# Mutating a nanobody against a killer suppression protein

The starting design is a 117-residue nanobody that sits against a mostly helical surface of its target, the killer suppression protein of Candidatus Falkowbacteria. Every structure and outcome here comes from computation, and nothing has been measured.

Target sequence, possibly a single domain: MEIHYTKKALKKMCPDWQCIRSFGDLIGRITLRRIIELKAAACLEDLKNAPGRHEELKGDRRLQLSCRLDASRRLIYTPFGNPSDYIENNGLVWKKVNAVEIIEAVNYHQE

Starting nanobody: QVQLQESGGGLVQAGGSLRLSCAASGSIFSIDFLGWYRQAPGKQRELVAVIYRGETFYADSVKGRFTISRDNAKNTVYLQMDSLRPEDTAVYYCNADGEGPVIRSYWGQGTQVTVSS

Modelled complex:
């Protein structure tokens, strides 16, 4: 599917090696792998069985999604395009998401 | 256990070409993220090219000159290096990452590439 980047994410995660420089060798390679997996999917539904345990976020990140980079780190992304194309009955329809925007990588364990 | 064996290095004049090979053997049922790294004397190891699920990515310094490819039937990854420059002189390493909750990385012993002016 199409991959877009927020301005902040573009600076850190350009597919041409910026992930490696931003996150180091190991986490950078995993991040690049996740981006490639997103590119290879026809729609978000294809990711339900993909590596990285893609899931919808709740609360302040409602309608955003995450996938795992390691035990504590996540890649955050959102559907890209007109919301009327992929939101039905106030819920995200995964089959209808064919473009995403990468927002950031976050660390849930700050130790 | 996964083992990686590089070959195809050598001495070549600037503007020349070399093709590196990396053969994988052992228990590699889910090894599909493959790359080439290089390390010049006195420098840190740097990522050169990656192939994963048919997608390829290159360092800016080699883009347009190097091509990574894979033969799944032979469990072999290649690096075709064209328009070689003296600054491409380095030991080239093959790398493979496994899948799982803990990423295991496998490395070859390296092959020397020397580009003379």
């Amino acid at each position: 599917m199409e991959i877009h980047y927020t301005k902040k994410a573009l600076k850190k995660m350009c597919p041409d090696w910026q992930c490696i420089r931003s996150f180091g060798d190991l986490i950078g390679r995993i991040t690049l792998r996740r981006i490639i997996e997103l590119k290879a999917a026809a729609c978000l539904e294809d990711l339900k069985n993909a590596p990285g345990r893609h899931e919808e976020l709740k609360g302040d990140r409602r309608l955003q999604l995450s996938c795992r980079l390691d035990a504590s780190r996540r890649l955050i992304y959102t559907p890209f395009g007109n919301p009327s194309d992929y939101i039905e009955n106030n819920g995200l329809v995964w089959k209808k998401v064919n473009a995403v925007e990468i927002i950031e990588a976050v660390n849930y364990h700050q130790e | 256990q996964v083992q990686l064996q590089e070959s195809g290095g050598g001495l070549v004049q600037a503007g020349g070409s070399l093709r590196l090979s990396c053969a994988a053997s052992g228990s590699i049922f889910s090894i599909d993220f493959l790359g080439w790294y290089r390390q010049a004397p006195g420098k840190q190891r740097e990522l050169v090219a990656v192939i994963y699920r048919g997608e390829t990515f290159y360092a800016d310094s080699v883009k347009g000159r190097f091509t990574i490819s894979r033969d799944n039937a032979k469990n072999t990854v290649y690096l075709q290096m064209d328009s070689l420059r003296p600054e491409d002189t380095a030991v080239y390493y093959c790398n493979a990452d496994g899948e799982g909750p803990v990423i295991r990385s496998y490395w070859g012993q390296g092959t020397q590439v020397t580009v003379s002016s």

Numbering runs sequentially along each chain, without an antibody scheme. Residues belong to the nanobody unless marked as the target's.

In CDR2, Tyr52 lies against target Arg33, Ile36 and Glu37, while Val50, Phe57 and Ala59 gather around target Trp17. Phe33 of CDR1, Tyr37 of the framework and Asp97 of CDR3 all meet target Arg29. Each step mutates the best design so far, called the reference, and is compared with it.

## Step 1: Phe33→Gln, Arg53→Gly, Phe57→Leu, Glu99→Asp

Phe33 rests on target Arg29 and Arg33, and Phe57 on target Pro15, Trp17, Leu32 and Ile36. Arg53 (CDR2) and Glu99 (CDR3) only graze the surface. The variant ranks lower and is dropped. It has no reliable pose, so lost aromatic packing is only a possible cause.

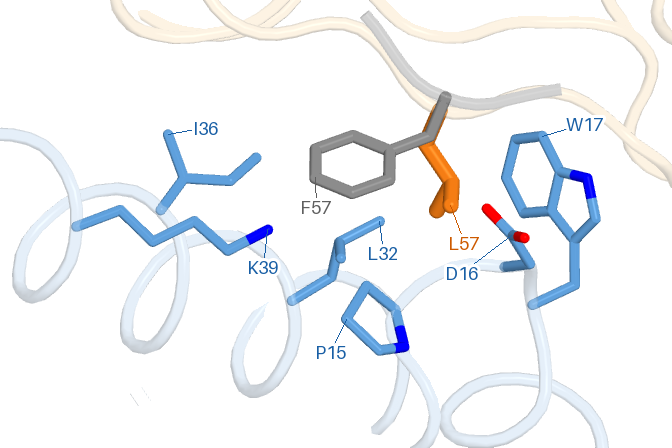
Phe57→Leu overlaid on the reference pose near target Trp17 and Ile36, with the old side chain gray, the new one orange and target residues blue. The close-ups each come from a single predicted structure, whose polar contacts are dashed; the text counts only contacts that most of the models share.

## Step 2: Phe33→Tyr, Tyr52→Phe

Phe33, beside two target arginines, gains a hydroxyl, while Tyr52, which hydrogen-bonds to target Glu37, loses one. The pair comes out behind in the prediction, and the reference stays. The variant cannot be placed confidently, and either hydroxyl change could be responsible.

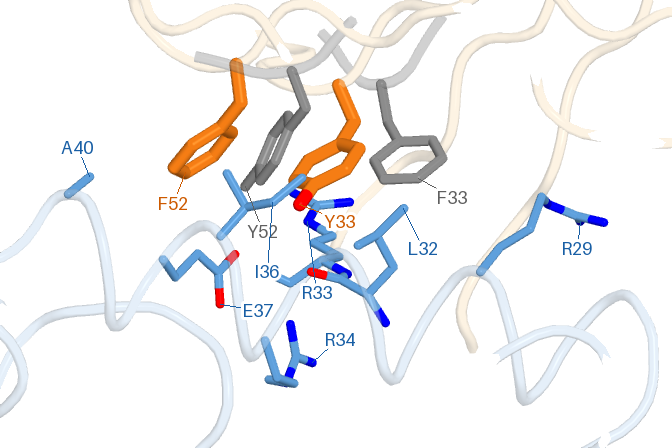
Tyr52→Phe and Phe33→Tyr with target Arg29, Arg33 and Glu37.

## Step 3: Phe57→Pro

Proline replaces the ring that touches target Pro15, Trp17, Leu32 and Ile36. This ranks higher and becomes the reference. Pro57 touches target Asp16 and Leu32, and Tyr37 loses its hydrogen bond to target Asp25. These contacts do not explain the gain, though a compact, rigid residue may suit the backbone here.

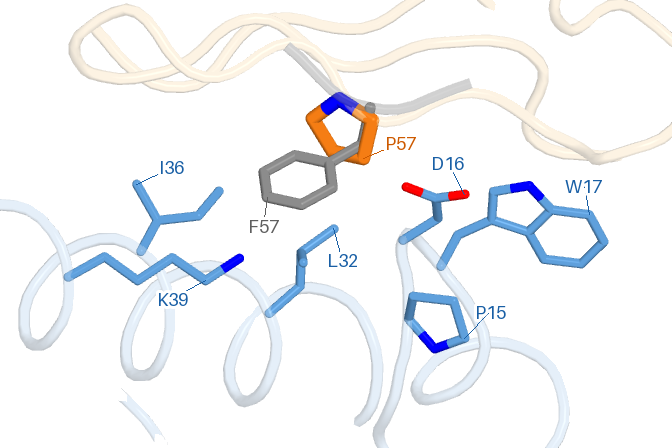
Phe57→Pro with target Asp16, Trp17 and Leu32.

## Step 4: Tyr52→Trp

Tryptophan enlarges the ring lying on target Arg33, Ile36 and Glu37. The variant ranks far lower and is discarded. No dependable pose emerges, but this lone mutation suggests that the site needs tyrosine's size, its hydroxyl, or both.

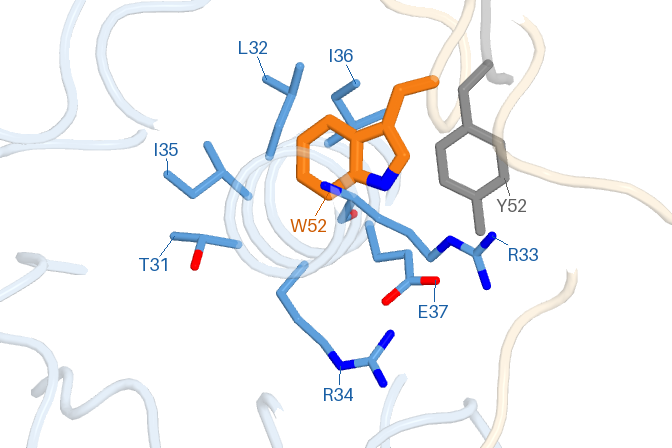
Tyr52→Trp overlaid on the reference pose near target Arg33, Ile36 and Glu37.

## Step 5: Phe33→Pro, Ala59→Gly, Asp97→Asn, Glu99→Gln

In the reference, Asp97 and Glu99 form salt bridges with target Arg29 and Arg33, respectively. Phe33 touches both arginines, and Ala59 touches target Trp17. The prediction puts this variant far behind, so nothing is kept. Its pose is uncertain. Proline and glycine may disturb the loops, but their effects cannot be separated from the charge changes.

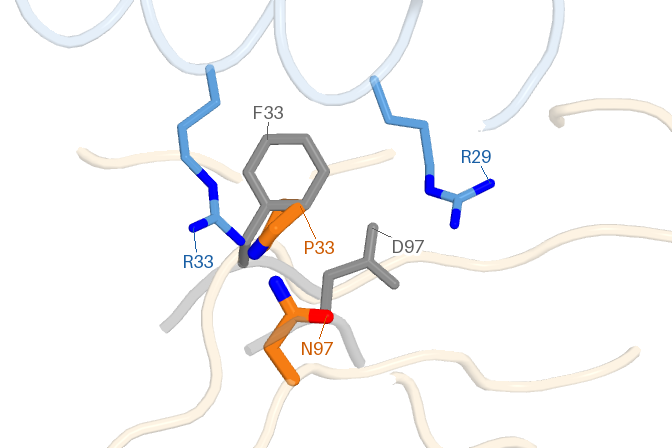
Phe33→Pro and Asp97→Asn overlaid on the reference pose near target Arg29 and Arg33.

## Step 6: Tyr52→Gln, Ala59→Met, Gly98→Thr, Ser105→Trp

Tyr52 hydrogen-bonds to target Glu37, and Ala59 touches target Trp17. In CDR3, Gly98 brushes target Arg33 and Ser105 hydrogen-bonds to target Arg29. This set ranks far lower and is dropped. With no trustworthy pose, removal of Tyr52 is a plausible cause, as is crowding by the three larger residues.

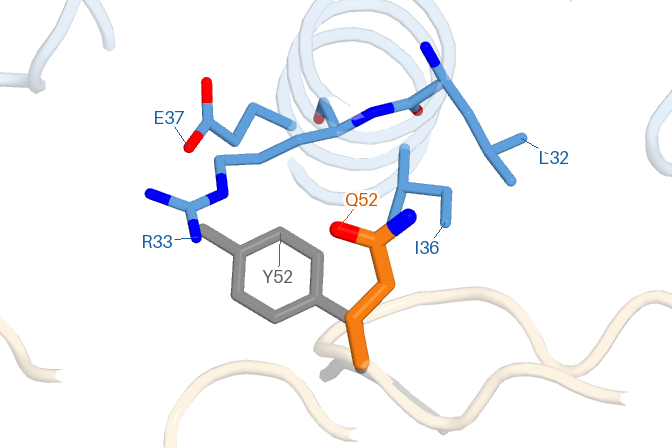
Tyr52→Gln overlaid on the reference pose near target Arg33, Ile36 and Glu37.

## Step 7: Ile31→Lys, Arg53→Leu, Gly98→His, Ile103→Tyr

Ile31 of CDR1 has no stable contact. Arg53 skims target Ile36, Glu37 and Pro51, Gly98 skims target Arg33, and Ile103 of CDR3 rests on target Leu26 and Ile30. The combination comes out ahead in the prediction, and all four mutations carry forward.

Leu53 lies against target Glu37 and Ala40, and Tyr103 hydrogen-bonds to target Arg33. Lys31 and His98 make no lasting contact, so the other two are likelier contributors, although none is tested alone.

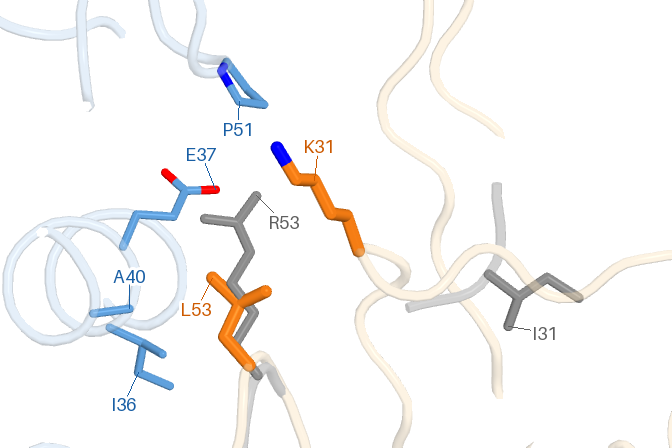
Arg53→Leu and Ile31→Lys with target Ile36, Glu37 and Ala40.

## Step 8: Pro57→Trp

Pro57, now touching target Trp17 and Ile36, gives way to tryptophan. The result ranks lower, so proline stays. Trp57 reaches target Asp16, Trp17 and Leu32, yet like phenylalanine it trails proline. Backbone shape may matter more here than aromatic surface.

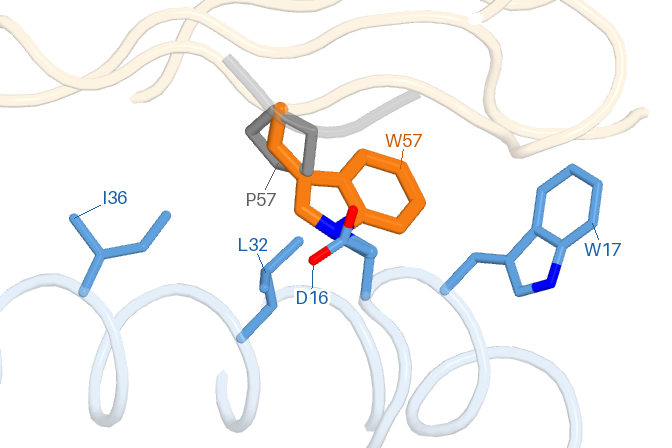
Pro57→Trp with target Asp16, Trp17, Leu32 and Ile36.

## Step 9: Asp97→Leu

Leucine removes the salt bridge between Asp97 and target Arg29. The mutation ranks higher and is kept.

Leu97 nestles against target Leu26 and Arg29 and makes a backbone hydrogen bond to target Arg33, while Asn95 picks up a hydrogen bond to target Arg29. Arginine has a nonpolar stem as well as a charged tip. Covering the stem while a neighbor satisfies the tip probably costs less than stripping water from an aspartate.

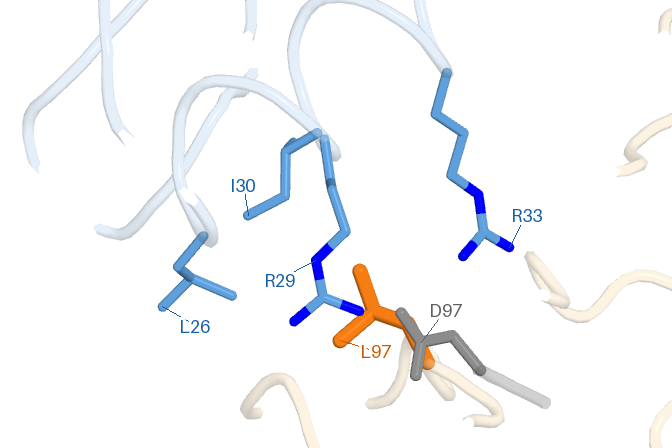
Asp97→Leu with target Leu26, Arg29 and Arg33.

## Step 10: Asn95→His

Histidine replaces the CDR3 asparagine that hydrogen-bonds to target Arg29. It comes out behind in the prediction, and Asn95 remains. His95 preserves the bond, but Leu97 loses contact with that arginine, suggesting that the ring disturbs nearby packing.

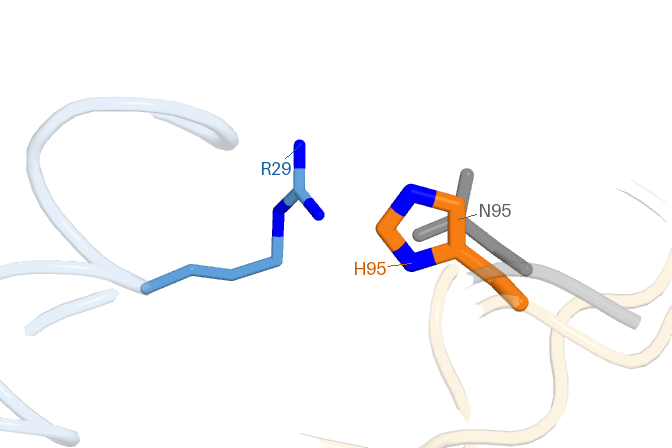
Asn95→His with target Arg29.

## Step 11: Phe33→Leu, Val50→Ile

Phe33 now touches target Arg29, Leu32 and Arg33, and Val50 touches target Trp17. Together the mutations rank higher, and both enter the reference. Leu33 still meets both arginines, and Ile50 still meets the tryptophan. No new contact explains the gain, which may reflect a closer fit at either position.

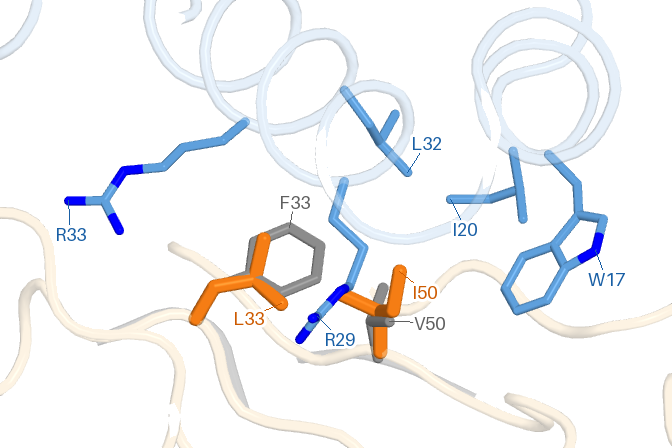
Phe33→Leu and Val50→Ile with target Trp17, Arg29 and Arg33.

## Step 12: Leu33→Gln, Tyr58→Phe, Glu99→Leu

Leu33 covers target Arg29 and Arg33, and Tyr58 of CDR2 grazes target Trp17. Glu99 forms salt bridges with target Arg33 and Arg34, though it lies near the like-charged target Glu37. The variant falls far behind in the prediction and is dropped.

Gln33 hydrogen-bonds to target Arg29, Phe58 stays peripheral, and Leu99 merely touches target Arg33. Tyr103 also loses a hydrogen bond to target Arg34. The missing salt bridges and the lost packing at position 33 may both contribute.

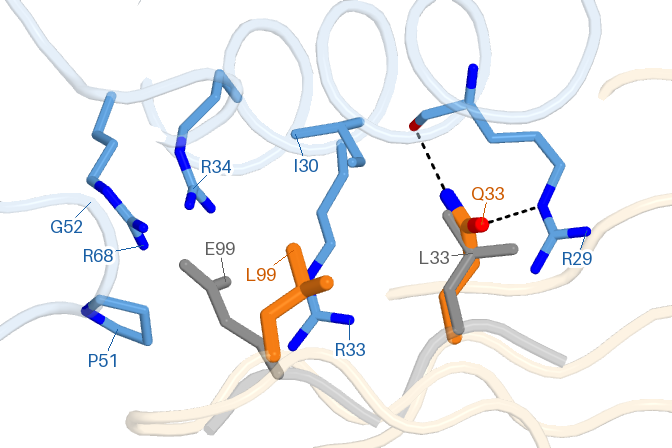
Glu99→Leu and Leu33→Gln with target Arg29, Arg33 and Arg34.

## Step 13: Glu55→Tyr, Tyr58→Arg, Tyr103→Trp

Glu55 of CDR2 touches target Ile36 and sits near another negative charge, target Asp16. Tyr58 hardly reaches target Trp17. Tyr103 touches target Ile30 and hydrogen-bonds to target Arg34. This variant ranks higher and becomes the reference.

Tyr55 lies on target Ile36 and Lys39, while Arg58 remains peripheral. Trp103 spreads across target Ile30, Arg33 and Arg34 and hydrogen-bonds to the backbone of target Leu69. Relieved repulsion and broader packing are both plausible reasons.

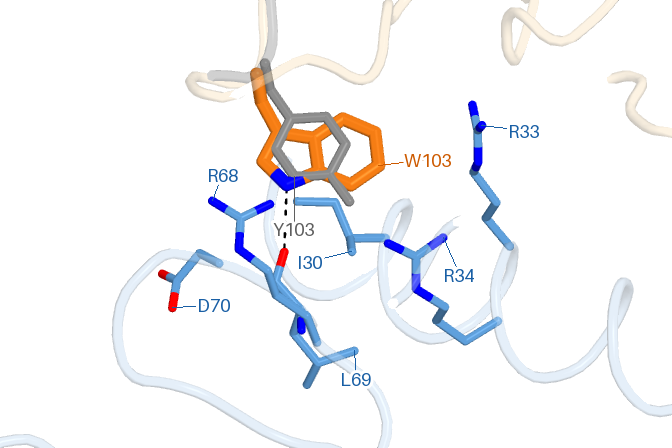
Tyr103→Trp with target Ile30, Arg33, Arg34 and Leu69.

## Step 14: Leu53→Tyr, Ser105→Tyr

Leu53 rests on target Ile36 and Glu37, while Ser105 now only brushes target Arg29. The double mutation ranks lower and is not kept. Tyr53 adds target Ala40 to its contacts, and Tyr105 reaches target Leu26. These added contacts leave the decline unexplained.

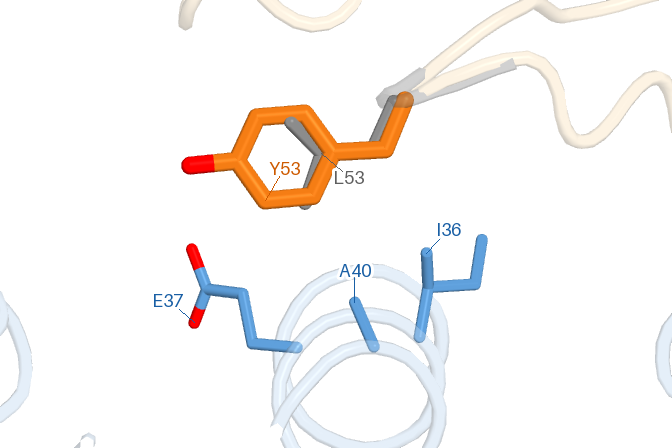
Leu53→Tyr with target Ile36, Glu37 and Ala40.

## Step 15: Tyr55→Phe, Arg58→Lys, Leu97→Ile

Tyr55 touches target Ile36 and Lys39, Arg58 skims target Trp17, and Leu97 touches target Leu26 and Arg29. These conservative mutations come out far behind in the prediction, and the reference holds.

Phe55 and Lys58 keep their predecessors' contacts, but Ile97 loses target Leu26, and Tyr37 loses the hydrogen bond it had regained with target Asp25. Isoleucine branches nearer the backbone and may fit poorly, though it is not tested alone.

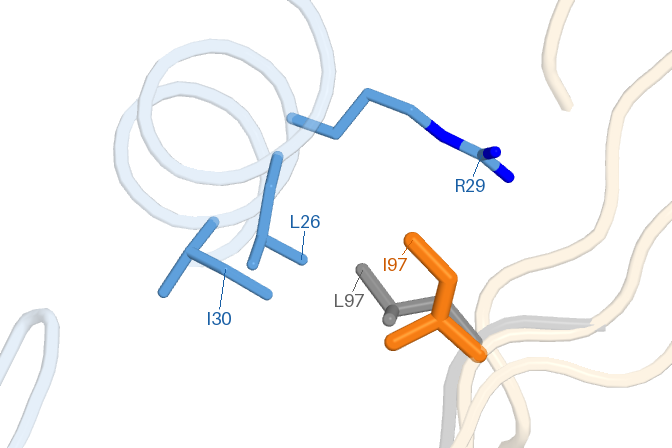
Leu97→Ile with target Leu26, Arg29 and Ile30.

## Step 16: Leu97→Tyr

Tyrosine replaces the leucine lying on target Leu26 and Arg29. It ranks lower, so Leu97 stays. Tyr97 touches target Arg29 and Ile30, Trp103 loses that isoleucine, and Tyr37 loses its bond to target Asp25. The larger ring seems to compete with its own neighbors for space.

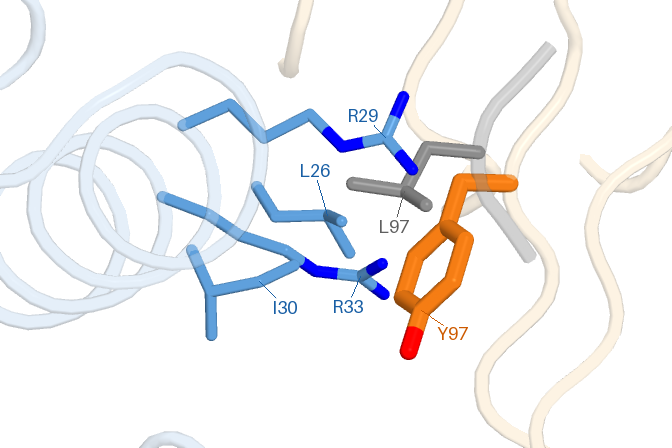
Leu97→Tyr with target Leu26, Arg29 and Ile30.

## Step 17: Leu33→Gln, Tyr55→Glu, Trp103→Ile

Leu33 covers target Arg29 and Arg33, Tyr55 meets target Ile36 and Lys39, and Trp103 spans target Ile30, Arg33, Arg34 and Leu69. The prediction places the variant behind, and it is dropped.

Gln33 hydrogen-bonds to target Arg29, Glu55 puts negative charge back near target Asp16, and Ile103 retains only target Ile30. The new hydrogen bonds apparently cannot offset the repulsion and reduced packing.

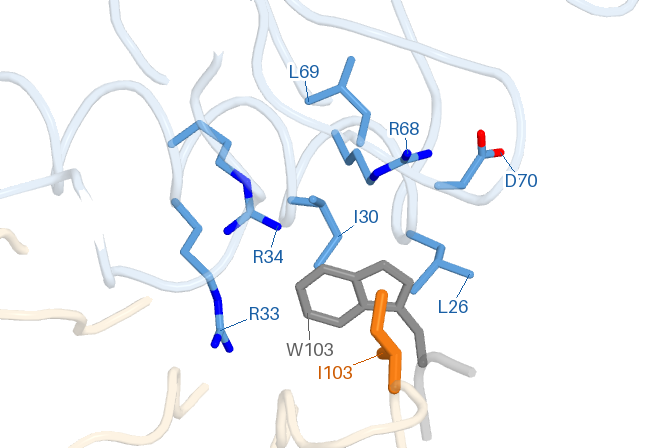
Trp103→Ile with target Ile30, Arg33, Arg34 and Leu69.

## Step 18: Arg58→Val

Valine replaces an arginine that scarcely meets target Trp17. The variant ranks about level with the reference, which is retained. Val58 is equally peripheral, suggesting that this side chain matters little, although Pro57 loses contact with target Asp16 and Leu32.

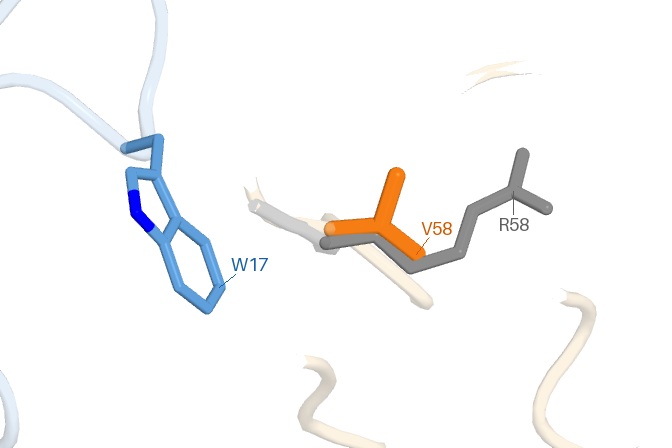
Arg58→Val with target Trp17.

## The final design

The best design is the reference set in step 13. It ranks far higher than the start, and its interface is predicted with confidence. It carries Ile31→Lys, Phe33→Leu, Val50→Ile, Arg53→Leu, Glu55→Tyr, Phe57→Pro, Tyr58→Arg, Asp97→Leu, Gly98→His and Ile103→Trp.

Final nanobody: QVQLQESGGGLVQAGGSLRLSCAASGSIFSKDLLGWYRQAPGKQRELVAIIYLGYTPRADSVKGRFTISRDNAKNTVYLQMDSLRPEDTAVYYCNALHEGPVWRSYWGQGTQVTVSS

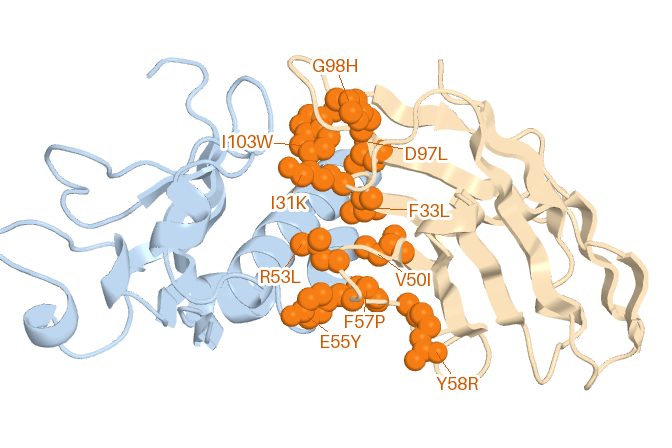
The final complex, with the target pale blue, the nanobody pale orange and side chains that differ from the start as orange spheres.

## What this target wants from a binder

Around target Arg29, Arg33 and Arg34, the predictions favor nonpolar packing combined with polar partners. Leu33, Leu97 and the broad ring of Trp103 supply the packing. Tyr37 and Asn95 supply hydrogen bonds, and Glu99 supplies salt bridges.

Around target Ile36 and Glu37, they favor tyrosine at position 52, supported by the uncharged Leu53 and Tyr55. Near target Trp17 and Leu32, they favor compact Pro57 alongside the aliphatic Leu47, Ile50 and Ala59. Position 58 appears tolerant. Single mutations back the choices at 52, 57, 95 and 97, while the other preferences rest on grouped mutations or modelled contacts.

The predictions argue against replacing Tyr52 and against aromatic rings at 57, 95 or 97. More tentatively, they disfavor glutamine at 33, negative charge at 55, isoleucine at 97, paired tyrosines at 53 and 105, and loss of the glutamate at 99.